Student: The target is a Rieske domain-containing protein from Ferroplasmaceae, with this sequence: MLNKNYGFTFMWHNVIKDTDLKDGSIKGITIDGKPLLIIKKDNHVYALDLYCTHENTSLDEGFIENCSIVCPNHFASFDIKSGRVTAGPEGSDEKIKDLGFYQTKIEDGIIMVDF
The starting design is a nanobody, numbered straight along its chain: QVQLQESGGGLVQAGGSLRLSCAASGSIFSINTVGWYRQAPGKEREFVAGINSDGVTKYADSVKGRFTISRDNAKNTVYLQMNSLKPEDTAVYYCAVHVSSSLALLLGNPGEKTYWGQGTQVTVSS

Predicted structure:
Amino acid sequence: MLNKNYGFTFMWHNVIKDTDLKDGSIKGITIDGKPLLIIKKDNHVYALDLYCTHENTSLDEGFIENCSIVCPNHFASFDIKSGRVTAGPEGSDEKIKDLGFYQTKIEDGIIMVDF
Amino acid sequence: QVQLQESGGGLVQAGGSLRLSCAASGSIFSINTVGWYRQAPGKEREFVAGINSDGVTKYADSVKGRFTISRDNAKNTVYLQMNSLKPEDTAVYYCAVHVSSSLALLLGNPGEKTYWGQGTQVTVSS
């Protein structure tokens, strides 16, 4: 099934073994040129864009607070399920864009991401 | 190997103050984000305050205006000044260092992005 997004074809990509990512942990990884942040929380896996939309800081240097991933640069925060901005950068009124988010599944013990 | 040691906890009456310290065994605080977290019995660990390598800070709403995080890179130490303490602040307080994937790999733990201290108890009596 082709994605309606202007002819892009989305495909499931193997990322890492499910057991290689601990609950509450994050991992930045590039698969086929796509920089992704993989998050496991409450034994659910989420996939977002790797880079913060404020100043392009890698979110694999960040941390999880409640249901948000927090960029370490100026603490811009994004919902881990949707990539929507939950807090703008500290000390700035700059509006920033949401992160892209991607569907995930686990098959045969492998975390997979659709992009 | 990163080792973090919290100190400065104790028993204090409501309205009082404490200063927590977190000392690192190596020079890791100057280039990484450091956080204070707390866990009360039967609750999940929660974020309290953070400071990045540039000195930018963030606070949980419940402590904003009462707590101040700071860092002394020469001493490899991060502090949490806690003022106007409330019984609700009673918890074990942990410091943590958040590192990049590349630094985690260099430290021999490629899947571990957060290094935790052992915790220090803060008890606020009414």
Both the structures and the verdicts on binding here come from computed models of the complex, not from measurements. The first design puts N52S, D54S and V56L into CDR2 of the start. How does it fare?

Tutor: It brings a large predicted loss, so the start remains the running best. In the start, the binder's Asn52 hydrogen-bonds through its side chain to the backbone of the target's Pro72 and Asn73. Val56 packs on the target's His74 and Phe75, while Asp54 only grazes Asn73. With all three changed, the model no longer settles on a dependable placement, so no new contacts can be read. Serine's shorter side chain probably replaces Asn52 poorly, though the three substitutions can't be separated.

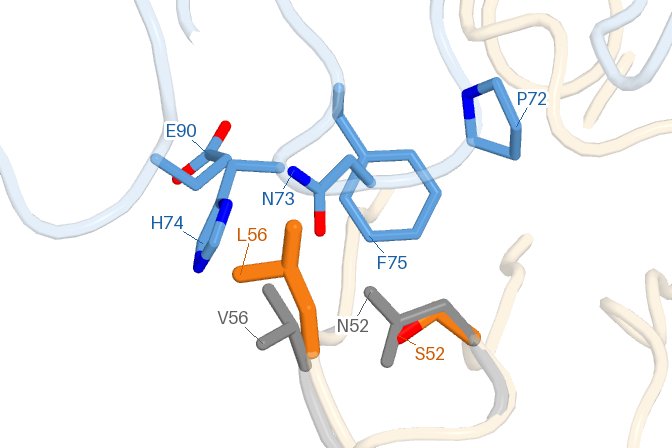
N52S and V56L laid onto the earlier pose, with the old side chains in gray, the new ones in orange and the target's Pro72, Asn73, His74, Phe75 and Glu90 in blue. Each close-up shows one of several predicted models, with close polar atoms joined by dashes; the discussion ignores those that don't recur across predictions.

Student: Next, K58Y in CDR2 joins H98F and E112S in CDR3, again on the start. What happens?

Tutor: Predicted binding is strongly reduced, and the start stays in place. Lys58 had packed on the target's Phe75, His98 on the target's Phe63, and Glu112 had formed a salt bridge with the target's Lys22. Tyrosine and phenylalanine could in principle still pack on aromatic neighbors, but serine has no charge to offer Lys22. That may contribute to the loss; the model gives no reliable new interface to confirm it.

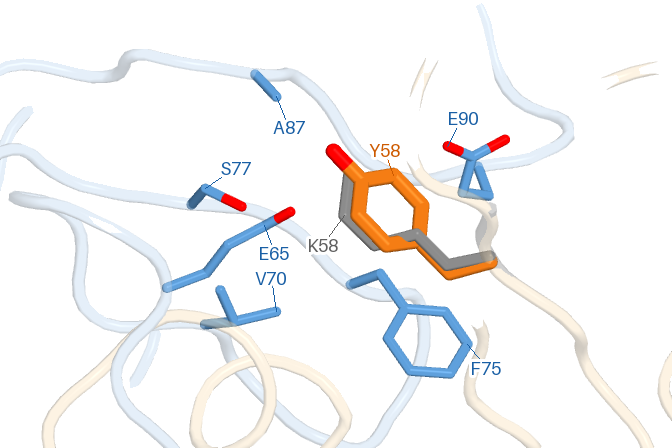
K58Y laid onto the earlier pose, near the target's Glu65, Val70, Phe75, Ser77, Ala87 and Glu90.

Student: What about a design confined to CDR3, with H98K, V99I and K113Y?

Tutor: This one is also predicted to weaken binding by a wide margin, leaving the start as the running best. His98 sits against the target's Phe63, Val99 lightly touches the target's Glu61, and the Lys113 side chain hydrogen-bonds to the backbone of the target's Ile26. The variant's pose is too uncertain to show what replaces them. One plausible factor is that lysine lacks the aromatic ring that histidine places against Phe63.

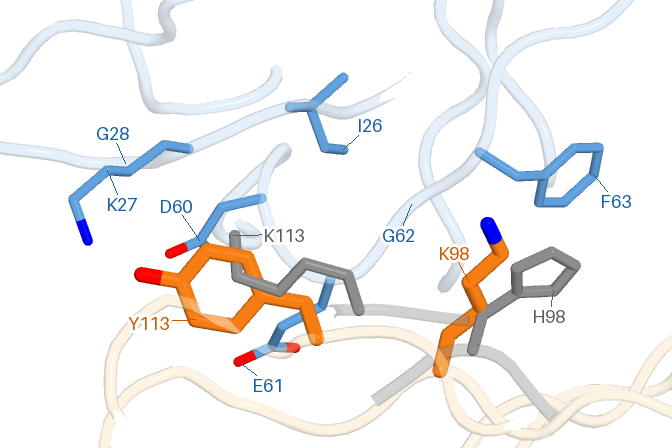
H98K and K113Y beside the target's Ile26, Lys27, Gly28, Asp60, Glu61, Gly62 and Phe63.

Student: Now T33L in CDR1, with G50F and T57N in CDR2. Does the added bulk matter?

Tutor: Predicted binding is essentially unchanged, so these substitutions are not carried forward. Thr33 had packed on the target's Phe75; Leu33 reaches both Phe63 and Phe75. Gly50 had only brushed Phe75, whereas Phe50 packs on both of those aromatics. Position 57 keeps its light touch on the target's Phe75 and Glu90.

Elsewhere, the binder's Phe47 gives up its packing on Phe63 but gains a hydrogen bond from its own backbone to the target's Glu65, and the Lys113 side chain now bonds to the backbone of Asp60. The extra hydrophobic contact may simply be offset by the rearrangement around it.

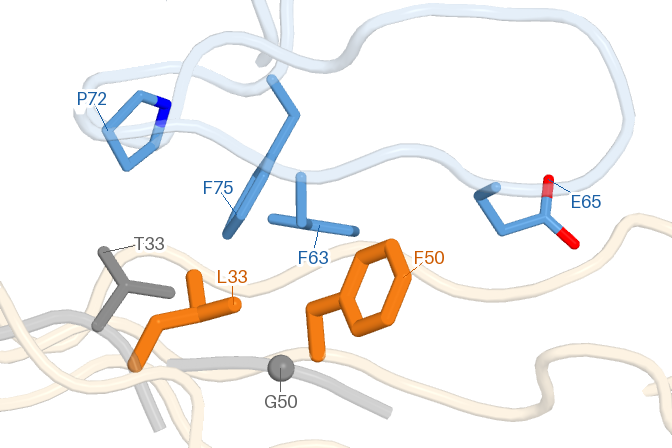
T33L and G50F against the target's Phe63, Glu65, Pro72 and Phe75.

Student: Back on the start, the next design has K58L in CDR2 plus G111L and K113T in CDR3. What is the verdict?

Tutor: Predicted affinity decreases sharply, and the start is kept. Before the change, Lys58 packs on the target's Phe75, Gly111 grazes the target's Ser25, and Lys113 bonds to the backbone of Ile26. The model can't place the variant with confidence. Leucine could still pack on an aromatic ring, so K58L is not an obvious culprit. Threonine is much shorter than lysine and may fail to reach Ile26, but that is only an inference.

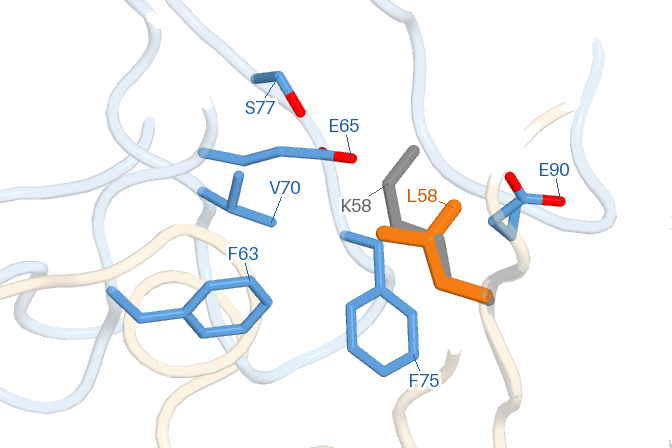
K58L laid onto the earlier pose, near the target's Phe63, Glu65, Val70, Phe75, Ser77 and Glu90.

Student: And V56N with K58W in CDR2, together with H98A in CDR3?

Tutor: A large predicted loss again; the start still leads. All three original residues pack on the target: Val56 on His74 and Phe75, Lys58 on Phe75, and His98 on Phe63. No trustworthy contacts emerge for their replacements. Alanine is probably too small to fill histidine's place against Phe63, and asparagine is more polar than the valine it replaces. Which substitution costs most is unknown.

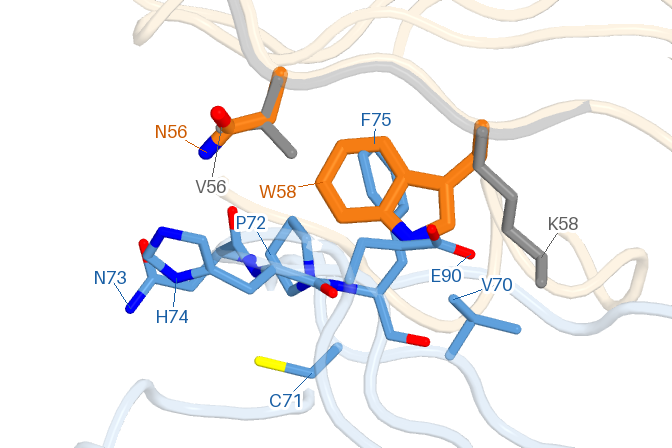
V56N and K58W laid onto the earlier pose, near the target's Val70, Cys71, Pro72, Asn73, His74, Phe75 and Glu90.

Student: Suppose all the changes fall in CDR2: G50S, T57L and K58P, on the start. Is that tolerated?

Tutor: No, it is predicted to bind much more weakly, and the running best doesn't change. Gly50 and Thr57 make only slight contact with the target, the first with Phe75 and the second with Phe75 and Glu90. Lys58 has the firmer role, packing on Phe75. Proline is shorter, rigid and uncharged, so it is likely a poor substitute there. The variant's own interface remains unresolved.

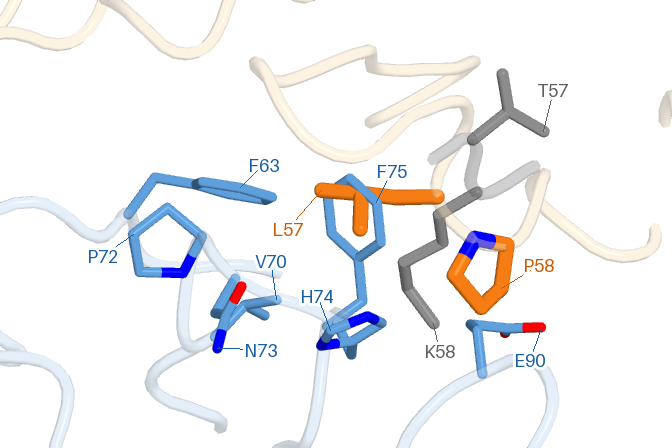
T57L and K58P laid onto the earlier pose, near the target's Phe63, Val70, Pro72, Asn73, His74, Phe75 and Glu90.

Student: The next design combines V56Y in CDR2 with H98F and G108V in CDR3. How does it compare with the start?

Tutor: It is expected to reduce affinity substantially, so the start holds. Val56 packs on the target's His74 and Phe75, and His98 packs on Phe63; Gly108 has no steady contact with the target. Both new aromatic residues could plausibly pack on those neighbors, so the contacts don't explain the loss. H98F has now appeared in two losing designs, each time with company.

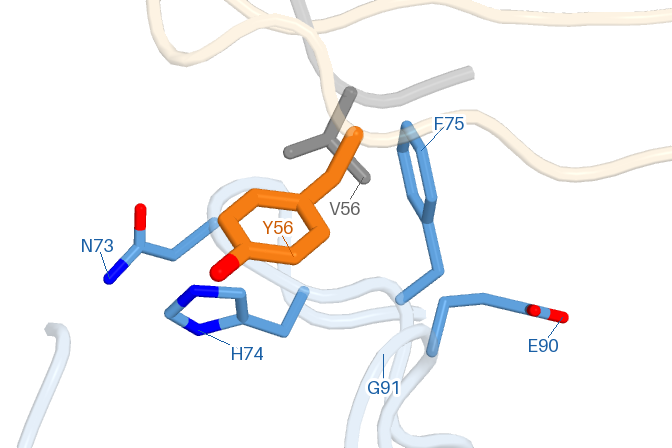
V56Y near the target's Asn73, His74, Phe75, Glu90 and Gly91.

Student: V56Y comes up again, this time with S53R and K58R, all in CDR2. What changes?

Tutor: Predicted binding is unchanged overall, and the start remains the reference, but the contacts are instructive. Tyr56 keeps Val56's packing on the target's His74 and Phe75 and adds a hydrogen bond to His74. Arg58 keeps Lys58's packing on Phe75 while adding a salt bridge with Glu65 and hydrogen bonds to Ser77 and to the backbone of Phe75.

Arg53, where Ser53 had no steady contact, merely grazes Glu61. Lys113 also bonds to the backbone of Asp60. Arginine's positive charge suits Glu65, yet the richer contacts bring no predicted gain here, and the contacts don't say why.

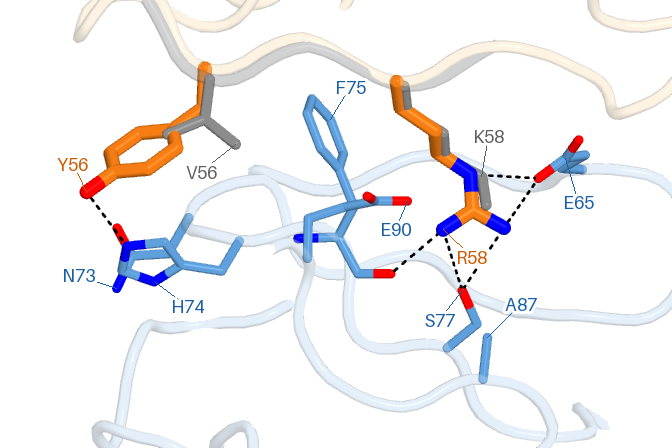
V56Y and K58R near the target's Glu65, Asn73, His74, Phe75, Ser77, Ala87 and Glu90.

Student: So what if K58R is paired instead with V99L and S102R in CDR3, still on the start?

Tutor: Predicted affinity increases greatly, and this design becomes the running best. Arg58 replaces Lys58's simple packing on the target's Phe75 with packing plus salt bridges to Glu65 and Glu90, and hydrogen bonds to Ser77 and the backbone of Phe75. Leu99 touches Glu61 as lightly as Val99 did, and position 102 has no steady target contact before or after.

Thr33 now also packs on Pro72, and Lys113 packs on Glu61. Arginine's charge near two acidic residues probably helps, but K58R was also in the previous design, which showed no gain. It can't be given sole credit.

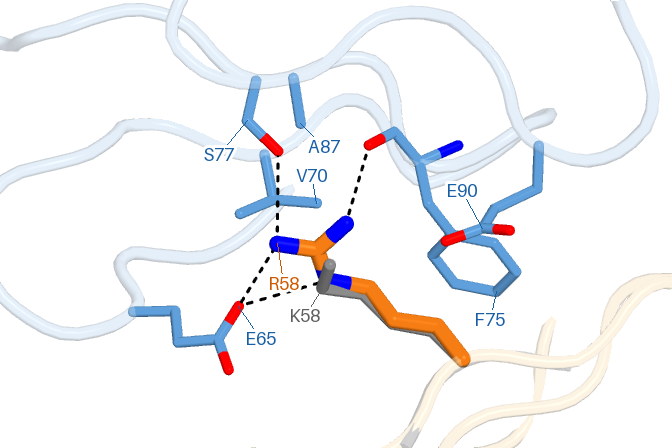
K58R near the target's Glu65, Val70, Phe75, Ser77, Ala87 and Glu90.

Student: Building on that new running best, the next design adds G111N, E112I and T114V, all in CDR3. Where does that lead?

Tutor: To a further clear predicted gain, so these three are carried forward too. None of the original residues had a steady target contact in the running best; Glu112's earlier salt bridge with Lys22 was already absent. Asn111 now grazes the target's Lys27 and Val114 grazes Gly62, while Ile112 still makes no steady contact. His98 gains a side-chain hydrogen bond to the backbone of Glu61. Such light touches hardly account for the gain, which belongs to the trio as a whole.

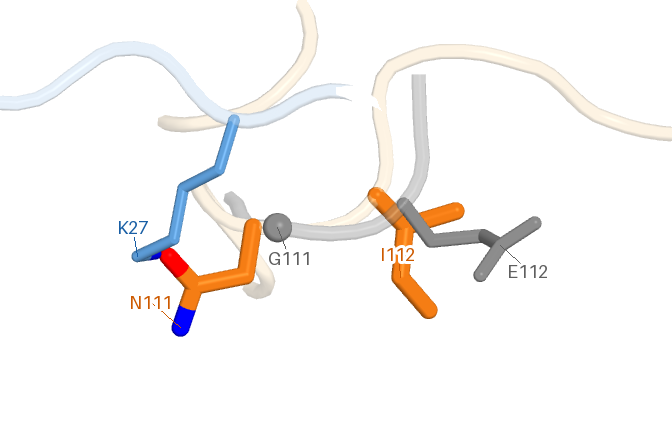
G111N and E112I near the target's Lys27.

Student: On this updated design, what do N52Q and V56F in CDR2 do alongside L99I in CDR3?

Tutor: Binding is predicted to weaken markedly, and the running best stands. There, Asn52 packs on the target's Asn73 and hydrogen-bonds to its backbone; Val56 packs on His74, Phe75 and Glu90; Leu99 grazes Glu61. The variant yields no dependable pose. Glutamine carries the same amide on a longer side chain, and that extra length may not fit asparagine's role.

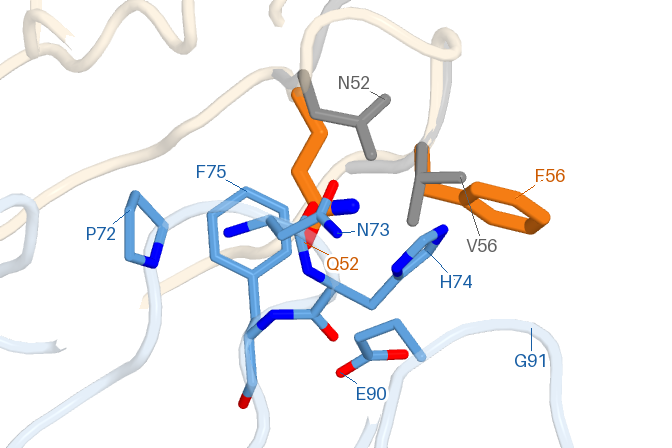
N52Q and V56F laid onto the earlier pose, near the target's Pro72, Asn73, His74, Phe75, Glu90 and Gly91.

Student: And V56H with R58Y in CDR2, plus N111L in CDR3?

Tutor: That is a severe predicted loss, and nothing is carried forward. In the running best, Arg58 forms a salt bridge with the target's Glu65, packs on Val70 and Phe75, and hydrogen-bonds to Ser77 and to Phe75's backbone. Tyrosine cannot replace that positive charge, a likely handicap. Val56's packing on His74, Phe75 and Glu90 and Asn111's slight touch on Lys27 are also put at risk, with no clear replacements in the model.

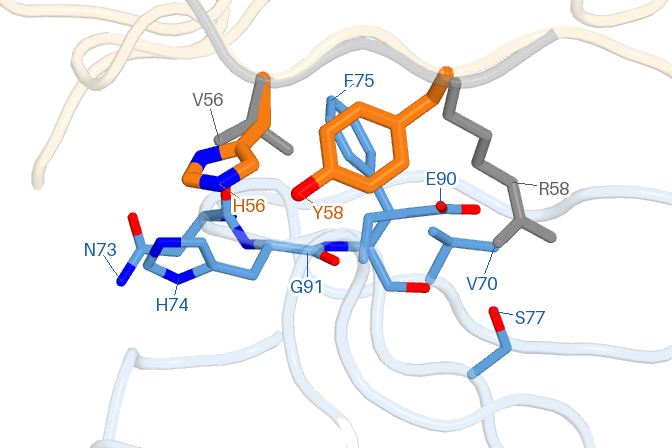
V56H and R58Y laid onto the earlier pose, near the target's Val70, Asn73, His74, Phe75, Ser77, Glu90 and Gly91.

Student: Turning to CDR3 alone, how do H98T, L99R and S101H do together?

Tutor: Predicted affinity falls steeply, so the running best is retained. His98 packs on the target's Phe63 and Pro72 and bonds to the backbone of Glu61. Ser101 hydrogen-bonds to Glu61 through both its backbone and its side chain, while Leu99 only touches that residue. Threonine has no aromatic ring to lay against Phe63, which may hurt. The new arrangement is too uncertain to apportion blame.

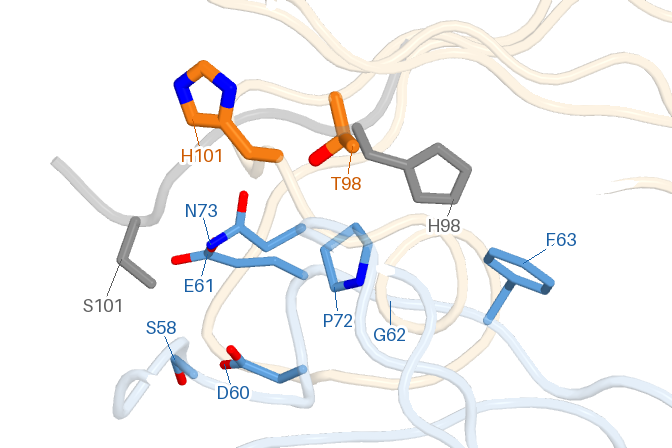
H98T and S101H laid onto the earlier pose, near the target's Ser58, Asp60, Glu61, Gly62, Phe63, Pro72 and Asn73.

Student: Then T57D and R58W in CDR2, with L99I in CDR3?

Tutor: Another large predicted drop, with the running best untouched. Thr57 grazes the target's Phe75 and Glu90, Arg58 makes the charged and packing contacts already described, and Leu99 brushes Glu61. Aspartate puts a negative charge near Glu90 as tryptophan removes the positive one facing Glu65, so the electrostatics probably worsen. No settled pose is available to test that.

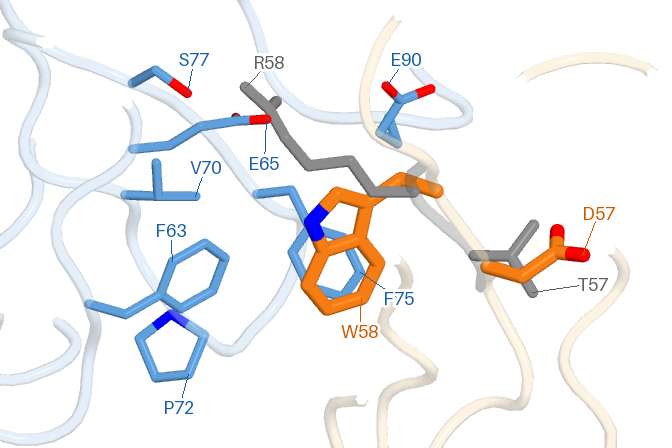
T57D and R58W laid onto the earlier pose, near the target's Phe63, Glu65, Val70, Pro72, Phe75, Ser77 and Glu90.

Student: What of G50F and N52M in CDR2, with S100H in CDR3?

Tutor: This design is predicted to bind far less well, and the running best is kept. Gly50 and Ser100 only skim the target, at Phe75 and Glu61 respectively, whereas Asn52 packs on Asn73 and bonds to its backbone. Methionine's side chain is a poor stand-in for asparagine's hydrogen bonding, a likely part of the problem. G50F was neutral in an earlier combination, so it isn't always harmful.

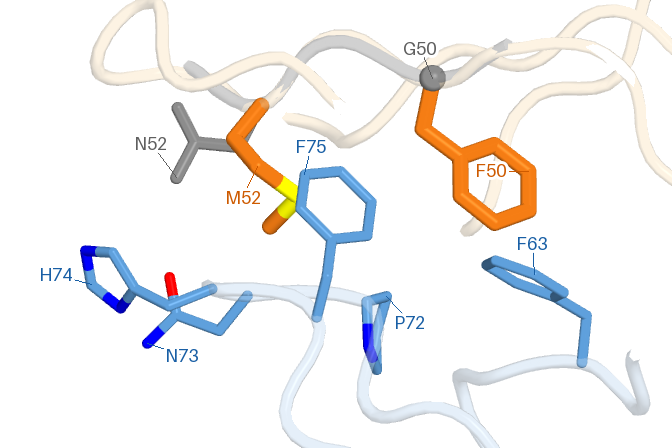
G50F and N52M laid onto the earlier pose, near the target's Phe63, Pro72, Asn73, His74 and Phe75.

Student: Which design ends up as the overall best?

Tutor: The one carrying K58R, V99L, S102R, G111N, E112I and T114V, which is predicted to bind far more strongly than the start. Its sequence is: QVQLQESGGGLVQAGGSLRLSCAASGSIFSINTVGWYRQAPGKEREFVAGINSDGVTRYADSVKGRFTISRDNAKNTVYLQMNSLKPEDTAVYYCAVHLSSRLALLLGNPNIKVYWGQGTQVTVSS

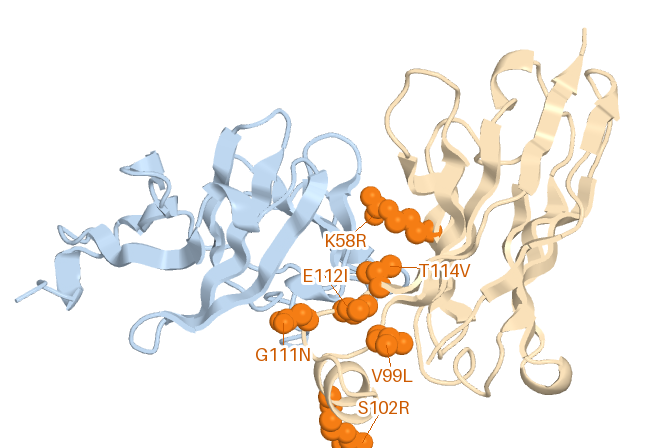
The whole final complex, with the target in pale blue, the binder in pale orange and the side chains that differ from the start as orange spheres.

Student: What, then, does this target want from a binder?

Tutor: The predictions favor a mix of hydrophobic packing, positive charge and well-placed hydrogen bonds. The target offers Phe63, Pro72 and Phe75 for packing, with acidic Asp60, Glu61, Glu65 and Glu90 around them.

At position 58, a long positive side chain looks best: arginine appears in the leading design, while tyrosine, leucine, tryptophan and proline appear only in losing ones. Lys113 forms a salt bridge with Asp60 in the final model, and its tyrosine and threonine versions both lose. Position 52 seems to want asparagine, since serine, glutamine and methionine all fare badly. Histidine is the safest choice at 98, and Ser101 is worth keeping for its bonds to Glu61.

Position 56 suits a compact hydrophobic residue such as valine, though tyrosine is tolerated once. Position 33 accepts threonine or leucine, and framework Phe47 adds packing on Phe63 and Glu65. At 99, leucine sits in the best design, while isoleucine occurs only in losing ones.

The things to avoid are losing the positive charge at 58, adding negative charge near Glu90, and assuming that more aromatic bulk will raise predicted affinity. Because every design changes three residues at once, these are leanings rather than proven single effects.